The target was a TfoX N-terminal domain-containing protein. Its binding site lay across several strands and their adjoining loops, and the starting binder was a 69-residue miniprotein with three helices.

Target sequence: MHSDPGLVARVRDHIGRTRGVSEKVMFGGVAFFLDGNIVAGVWHEDLIARLGPAAADALDEPHVRPFDITGRPMTNWVMVDPDGIDTQRQLADWLGRALAFVGTLPAKPLKPRRS

Starting binder sequence: PPSRKYYLFYAVNLLYALHPEGLEGLSEEEIEEVVEEKLDAVKEFLPQFSREEVAEMMREALREAAKPD

Folding the sequences together gives this model.
């Protein structure tokens, strides 16, 4: 597992009461979805948030950096380090921004699969 | 340096954002279609890897995403 279970639990507790939210563990990280659209994730102790166009201004805020492991940042995404999500109010604010953007996107249909 | 699993987590998040539908339940054939369609876009975010390496990373990411929750 490459995601901090305490942070995962805090994120789940905050957004898991929203209708249409799901989560999935992939490669030891955790991703969260709203109506099939990825909205947030956890890797190690960092929050990954999909903010859409608001990401550009958010990158000027403290404790925020691009979602970038190669020198090429993923457009419309940010990472927030632990000092930026230390309090429940801070975490709620980042998650609220991500949910607000992703909530404007059309729901993604899942293709039915039969074994 | 970032682990291979971190690169794969990065790639799968990117693929979820790029793909117009969900990734659950994709067949191997559908996975290859996504790789062919999106390889150039994903390669731009993984410049240190060859196209062949990025294609294989995309297959691994899509196979993981295709699994049920």

Nothing was measured in the laboratory: every structure and effect described here was computed. Each round altered the best design so far, termed the template, and was judged against it.

The first round combined Tyr10Arg in helix 1 with Ala61Leu in helix 3. Tyr10 had packed against target Phe67, Ile69 and Met74 and hydrogen-bonded to the Arg72 backbone, while Ala61 met target Phe27. The pair was predicted to be strongly deleterious. Leu61 still met Phe27, but Arg10 retained only Phe67 while forming a salt bridge to target Asp68, probably a poor exchange for an aromatic ring on this nonpolar patch.

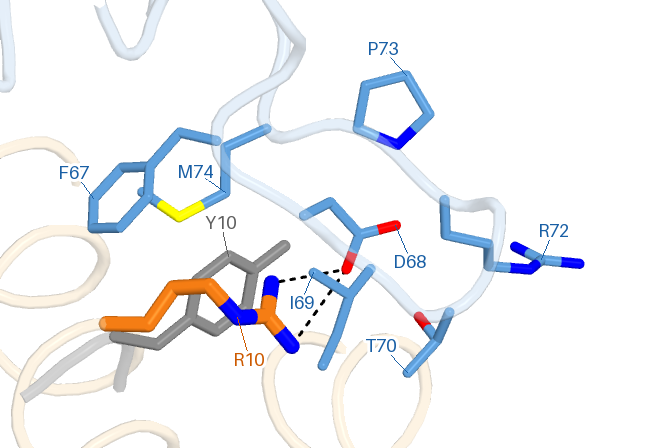
Tyr10Arg beside target Phe67, Asp68, Ile69 and Met74, with the old side chain gray, the new one orange and target residues blue. Only one of the repeated predictions is pictured each time, with dashes for its possible hydrogen bonds; only those that persist from model to model count as bonds in the text.

Round two made three loop changes, Glu21Gln, Glu24Ala and Lys67Leu. The original residues had, respectively, paired with target Lys111, rested on Leu110 and bonded through the backbone to Lys24. The predicted effect was neutral, and the template stood. Leu67 kept the backbone bond, whereas the other two contacts lapsed, suggesting that they contributed little.

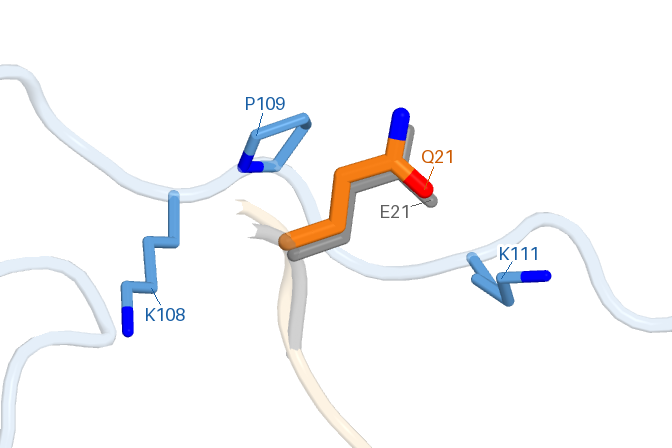
Glu21Gln near target Lys108, Pro109 and Lys111.

Val12Ile and Glu64Leu followed, in helices 1 and 3. Both original residues had lain against target Met26 and Phe27, with Glu64 also hydrogen-bonding to the Phe27 backbone. These changes were predicted to be deleterious. Both replacements kept the packing, and Leu64 traded that bond for a backbone bond to target Lys24, leaving no clear explanation in the contacts.

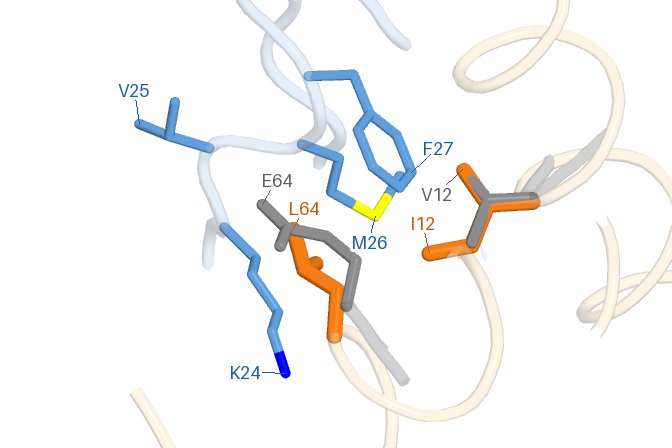
Glu64Leu and Val12Ile beside target Lys24, Met26 and Phe27.

Round four introduced Gly25Phe, Leu46Val and Asp69Glu, all in loops. Gly25 had made a backbone bond to target Arg113, Leu46 had grazed Thr70, and Asp69 had formed a salt bridge with Lys24. The prediction was deleterious. Phe25 lay along target residues 111 to 113, but the bond and bridge disappeared, and binder Phe45 left target Met74. Replacing a flexible glycine may have strained the loop.

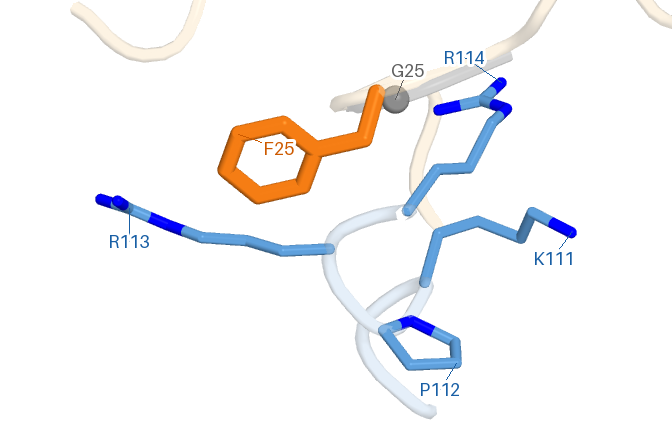
Gly25Phe alongside target Lys111, Pro112 and Arg113.

Next came Tyr6Phe and Ala17Gln in helix 1, with His19Asp just beyond it. Tyr6 had contacted target Trp43 and Ile69, Ala17 had little contact, and the His19 backbone bonded to target Lys108. Together they were predicted to be neutral and were not retained. Phe6 added target Phe67, Gln17 reached Arg50 and Trp77, and Asp19 paired with Arg113, so additional contacts did not guarantee a gain.

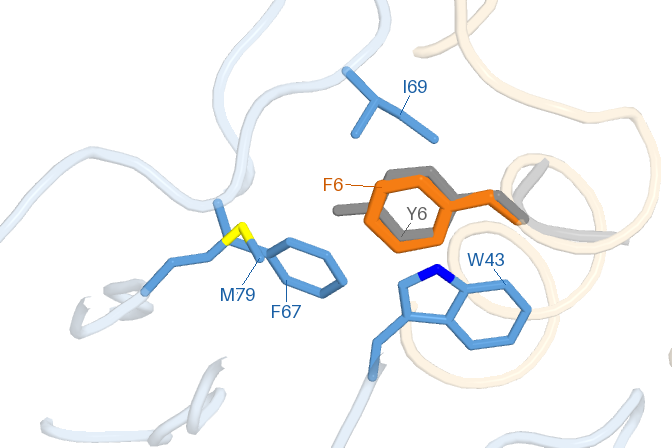
Tyr6Phe among target Trp43, Phe67 and Ile69.

In round six, Lys5Ser altered a helix 1 residue resting on target Phe27, and Asp69Gln altered the salt-bridge partner of target Lys24. The computed outcome was neutral, leaving the template unchanged. Ser5 met target Trp43, while Gln69 stayed against Lys24 and hydrogen-bonded to Ser22. The terminal charge therefore seemed dispensable.

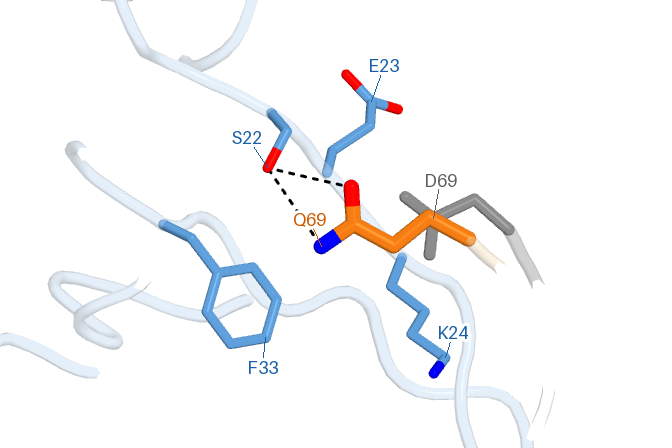
Asp69Gln beside target Ser22 and Lys24.

Round seven made Tyr10Phe, Asn13Leu and Leu14Tyr in helix 1. Tyr10 had covered target Phe67, Ile69 and Met74, Asn13 had sat against Ile38, Phe67 and Trp77, and Leu14 had touched Met74. The combination was predicted to be beneficial and became the template. Phe10 kept its packing without the hydroxyl bond, Tyr14 stayed on Met74, and Leu13 additionally reached target Ile48. Replacing an amide with a hydrocarbon in a hydrophobic pocket plausibly helped, although no change was tested alone.

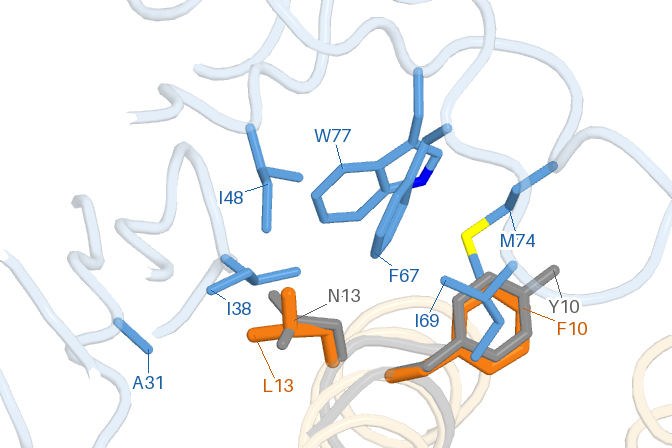
Tyr10Phe and Asn13Leu among target Ile38, Ile48, Phe67, Met74 and Trp77.

Lys5Gln, Leu8Val and Glu44Gly were then applied together. Lys5 and Leu8 had contacted target Phe27, and Glu44 in helix 2 had paired with target Arg72. Their effect was predicted to be neutral, so none was kept. Gln5 and Val8 remained on Phe27, Gln5 bonded to target His2, and Gly44 made a backbone bond to Arg72, suggesting another replaceable salt bridge.

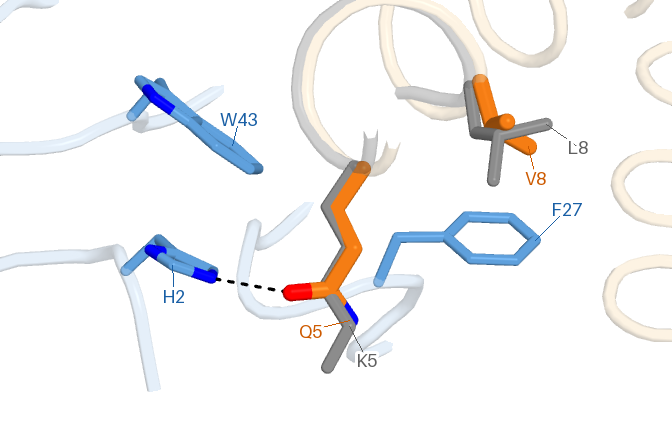
Lys5Gln and Leu8Val near target His2, Phe27 and Trp43.

Round nine paired Tyr7Met in helix 1 with Gly22Pro in the following loop. Tyr7 had rested on target Ile69 and Thr70, whereas Gly22 scarcely reached Lys108. A beneficial effect was predicted, and both changes entered the template. Met7 retained Ile69, Pro22 packed against target Pro109 and Lys111, and binder Tyr6 gained a hydrogen bond to the target Asp68 backbone. Proline may have stiffened the loop while adding contact, though its share was not isolated.

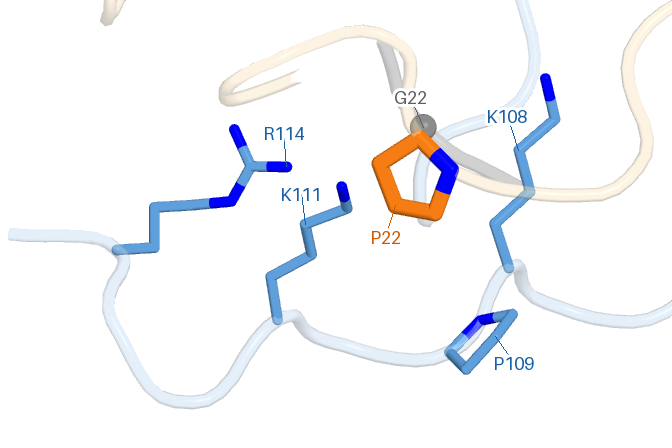
Gly22Pro beside target Lys108, Pro109 and Lys111.

Leu8Ile and Tyr16Phe came next, both in helix 1. Leu8 had touched target Phe27, and Tyr16 had packed against Met26, Phe33 and Ile38 while hydrogen-bonding to Lys24. This pair was predicted to be deleterious. Phe16 kept the packing but lost that bond, and although Ile8 stayed on Phe27, binder Lys5 and Val12 left it. Looser packing around Phe27 was one possible cause.

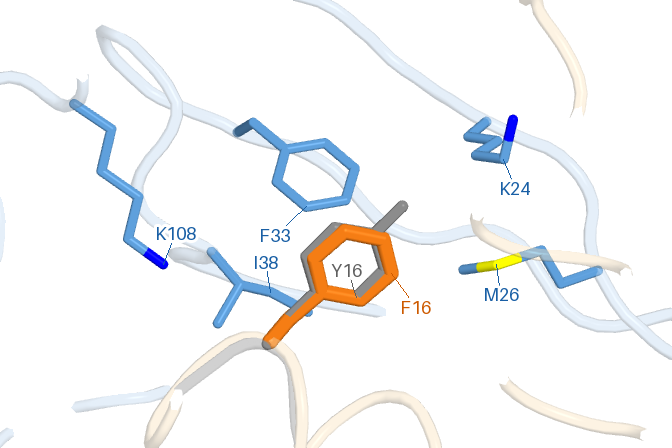
Tyr16Phe among target Lys24, Met26, Phe33 and Ile38.

Round eleven combined Phe9Met, Phe10Gln and Glu21Arg. In helix 1, Phe9 had contacted target Met26, Gly29, Val30, Trp43 and Ile48, and Phe10 had covered Phe67, Asp68, Ile69 and Met74. Glu21 now had little contact. The prediction was strongly deleterious. Met9 lost Val30 and Ile48, Gln10 placed a polar group on the nonpolar patch despite bonding to the Ile69 backbone, and Arg21 remained peripheral. Removing two adjacent rings probably depleted the interface core.

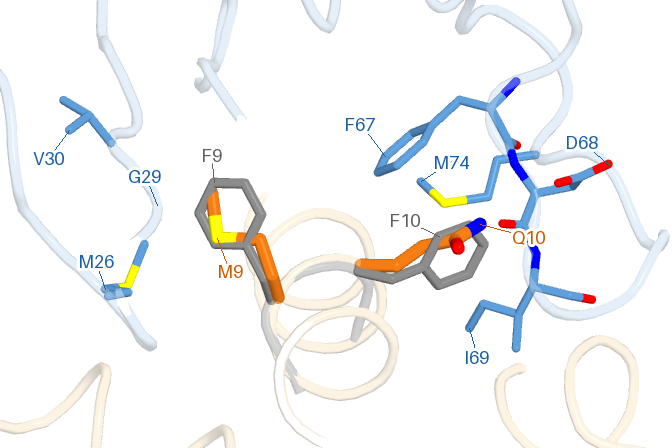
Phe9Met and Phe10Gln against target Met26, Val30, Phe67, Ile69 and Met74.

Phe10Tyr then restored the hydroxyl to the ring on that patch, alongside Pro20Asp at a loop position that only brushed target Lys108 and Pro109. The changes were predicted to be deleterious. Tyr10 regained its bond to the target Arg72 backbone, but binder Tyr6 lost its bond to target Asp68 and binder Phe45 left target Met74. Either the hydroxyl or a loosened loop could have been responsible.

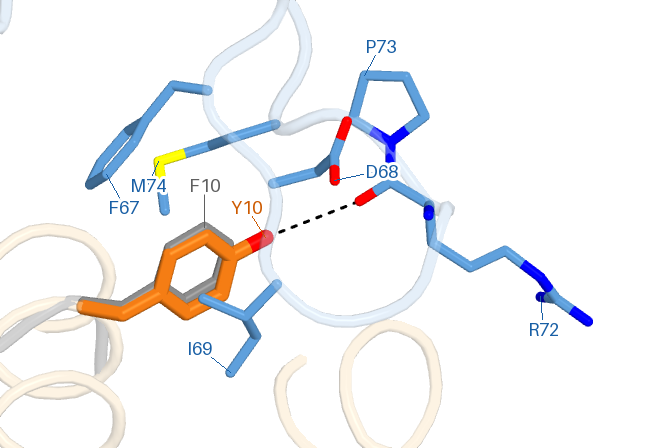
Phe10Tyr beside target Phe67, Asp68, Arg72 and Met74.

Round thirteen tested Tyr16Ile and His19Asp. Both original residues had made backbone bonds to target Lys108, with Tyr16 also engaging Lys24, Met26, Phe33 and Ile38. The predicted result was neutral, and the template was kept. The backbone bonds and hydrophobic packing survived, but the Lys24 bond did not. That bond thus appeared optional, making its loss an unlikely sole explanation for round ten.

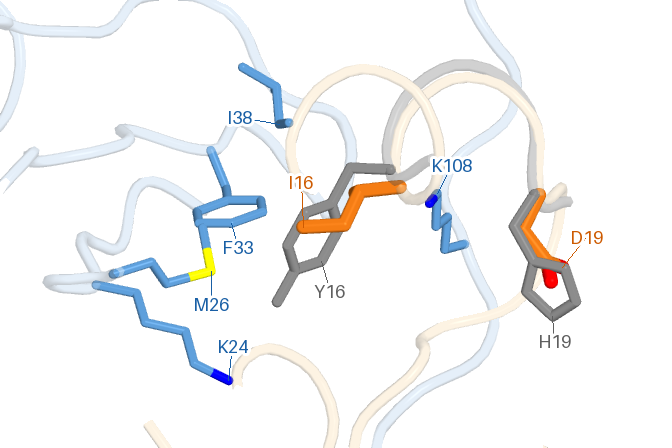
Tyr16Ile and His19Asp near target Met26, Phe33, Ile38 and Lys108.

Leu13Met, Ala61Arg and Glu64Gln were introduced together. Leu13 had occupied the pocket of target Ile38, Ile48, Phe67 and Trp77, while Ala61 and Glu64 both met Phe27. A strongly deleterious effect was predicted. Met13 exchanged Ile48 for target Met26, Arg61 shifted to Met26 and the Val25 backbone, and Gln64 made no lasting contact. As in round one, a larger residue at position 61 may have crowded helix 3 against the target.

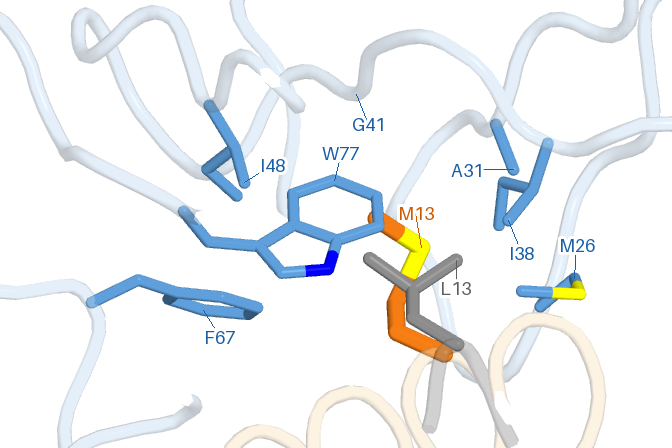
Leu13Met among target Met26, Ile38, Ile48, Phe67 and Trp77.

Round fifteen made Ser3Trp, Ala17Glu and Ala65Ser. Ser3 had grazed target Trp43, Ala17 had lightly touched Ile38, Arg50 and Trp77, and the Ala65 backbone had bonded to Lys24. The set was predicted to be strongly deleterious. Trp3 found no stable partner, Ser65 kept its bond, and Glu17 contacted Arg50 and hydrogen-bonded to Trp77. Since glutamine had been tolerated there, partial burial of a charge may have been costly, though the contacts did not settle the cause.

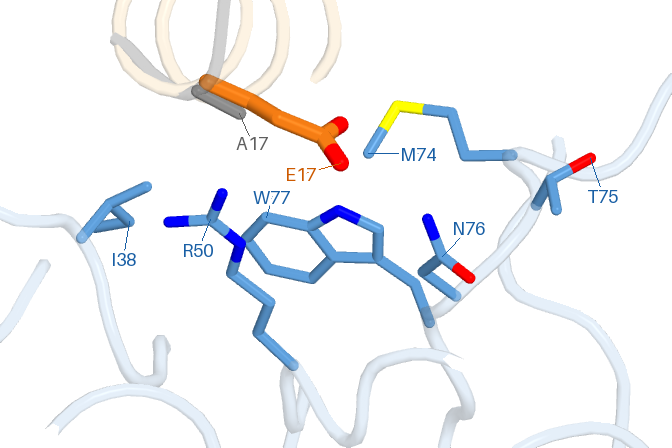
Ala17Glu beside target Ile38, Arg50 and Trp77.

Round sixteen paired Lys5Val with Glu21Gln. Lys5 had contacted target His2, Phe27 and Trp43, and Glu21 had only skirted Lys108. Both together were predicted to be neutral and were not adopted. Val5 retained His2 and Trp43, and Gln21 remained marginal, consistent with two tolerant positions.

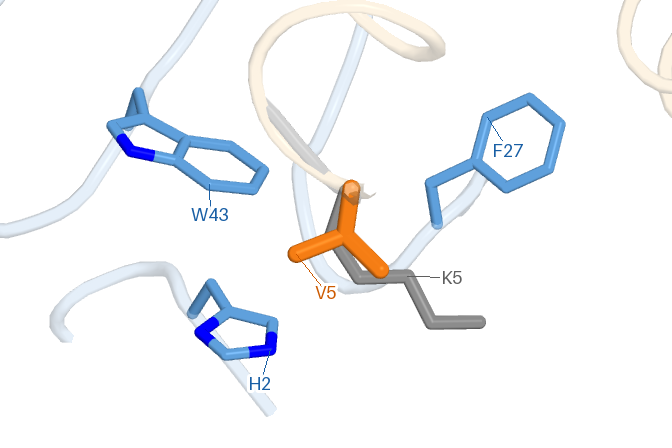
Lys5Val near target His2, Phe27 and Trp43.

The best design overall was the template from round nine, carrying Tyr7Met, Tyr10Phe, Asn13Leu, Leu14Tyr and Gly22Pro. It was predicted to be a large improvement on the start, with a confidently modelled interface.

Final binder sequence: PPSRKYMLFFAVLYLYALHPEPLEGLSEEEIEEVVEEKLDAVKEFLPQFSREEVAEMMREALREAAKPD

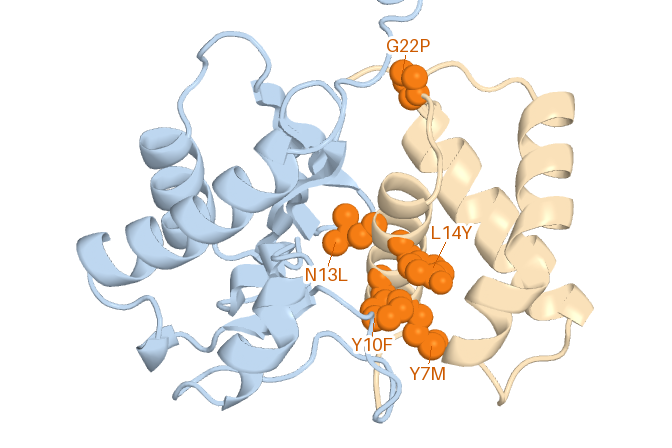
The final complex, with the target pale blue, the binder pale orange and side chains differing from the start shown as orange spheres.

The predictions favored a hydrophobic face on helix 1, with phenylalanine at position 9 against target Val30, Trp43 and Ile48, and at position 10 against target Phe67, Ile69 and Met74. Leucine suited the pocket at position 13, and position 16 accepted tyrosine or isoleucine. Binder Leu8, Val12, Ala61 and Glu64 were best retained around target Phe27, while Met7, Tyr14 and Pro22 accompanied the gains. Positions 5, 19 and 21 were tolerant, and peripheral salt bridges seemed to matter little. Although changes were always tested in combination, the predictions argued against arginine or glutamine at position 10, glutamate at 17 and bulky side chains at 61.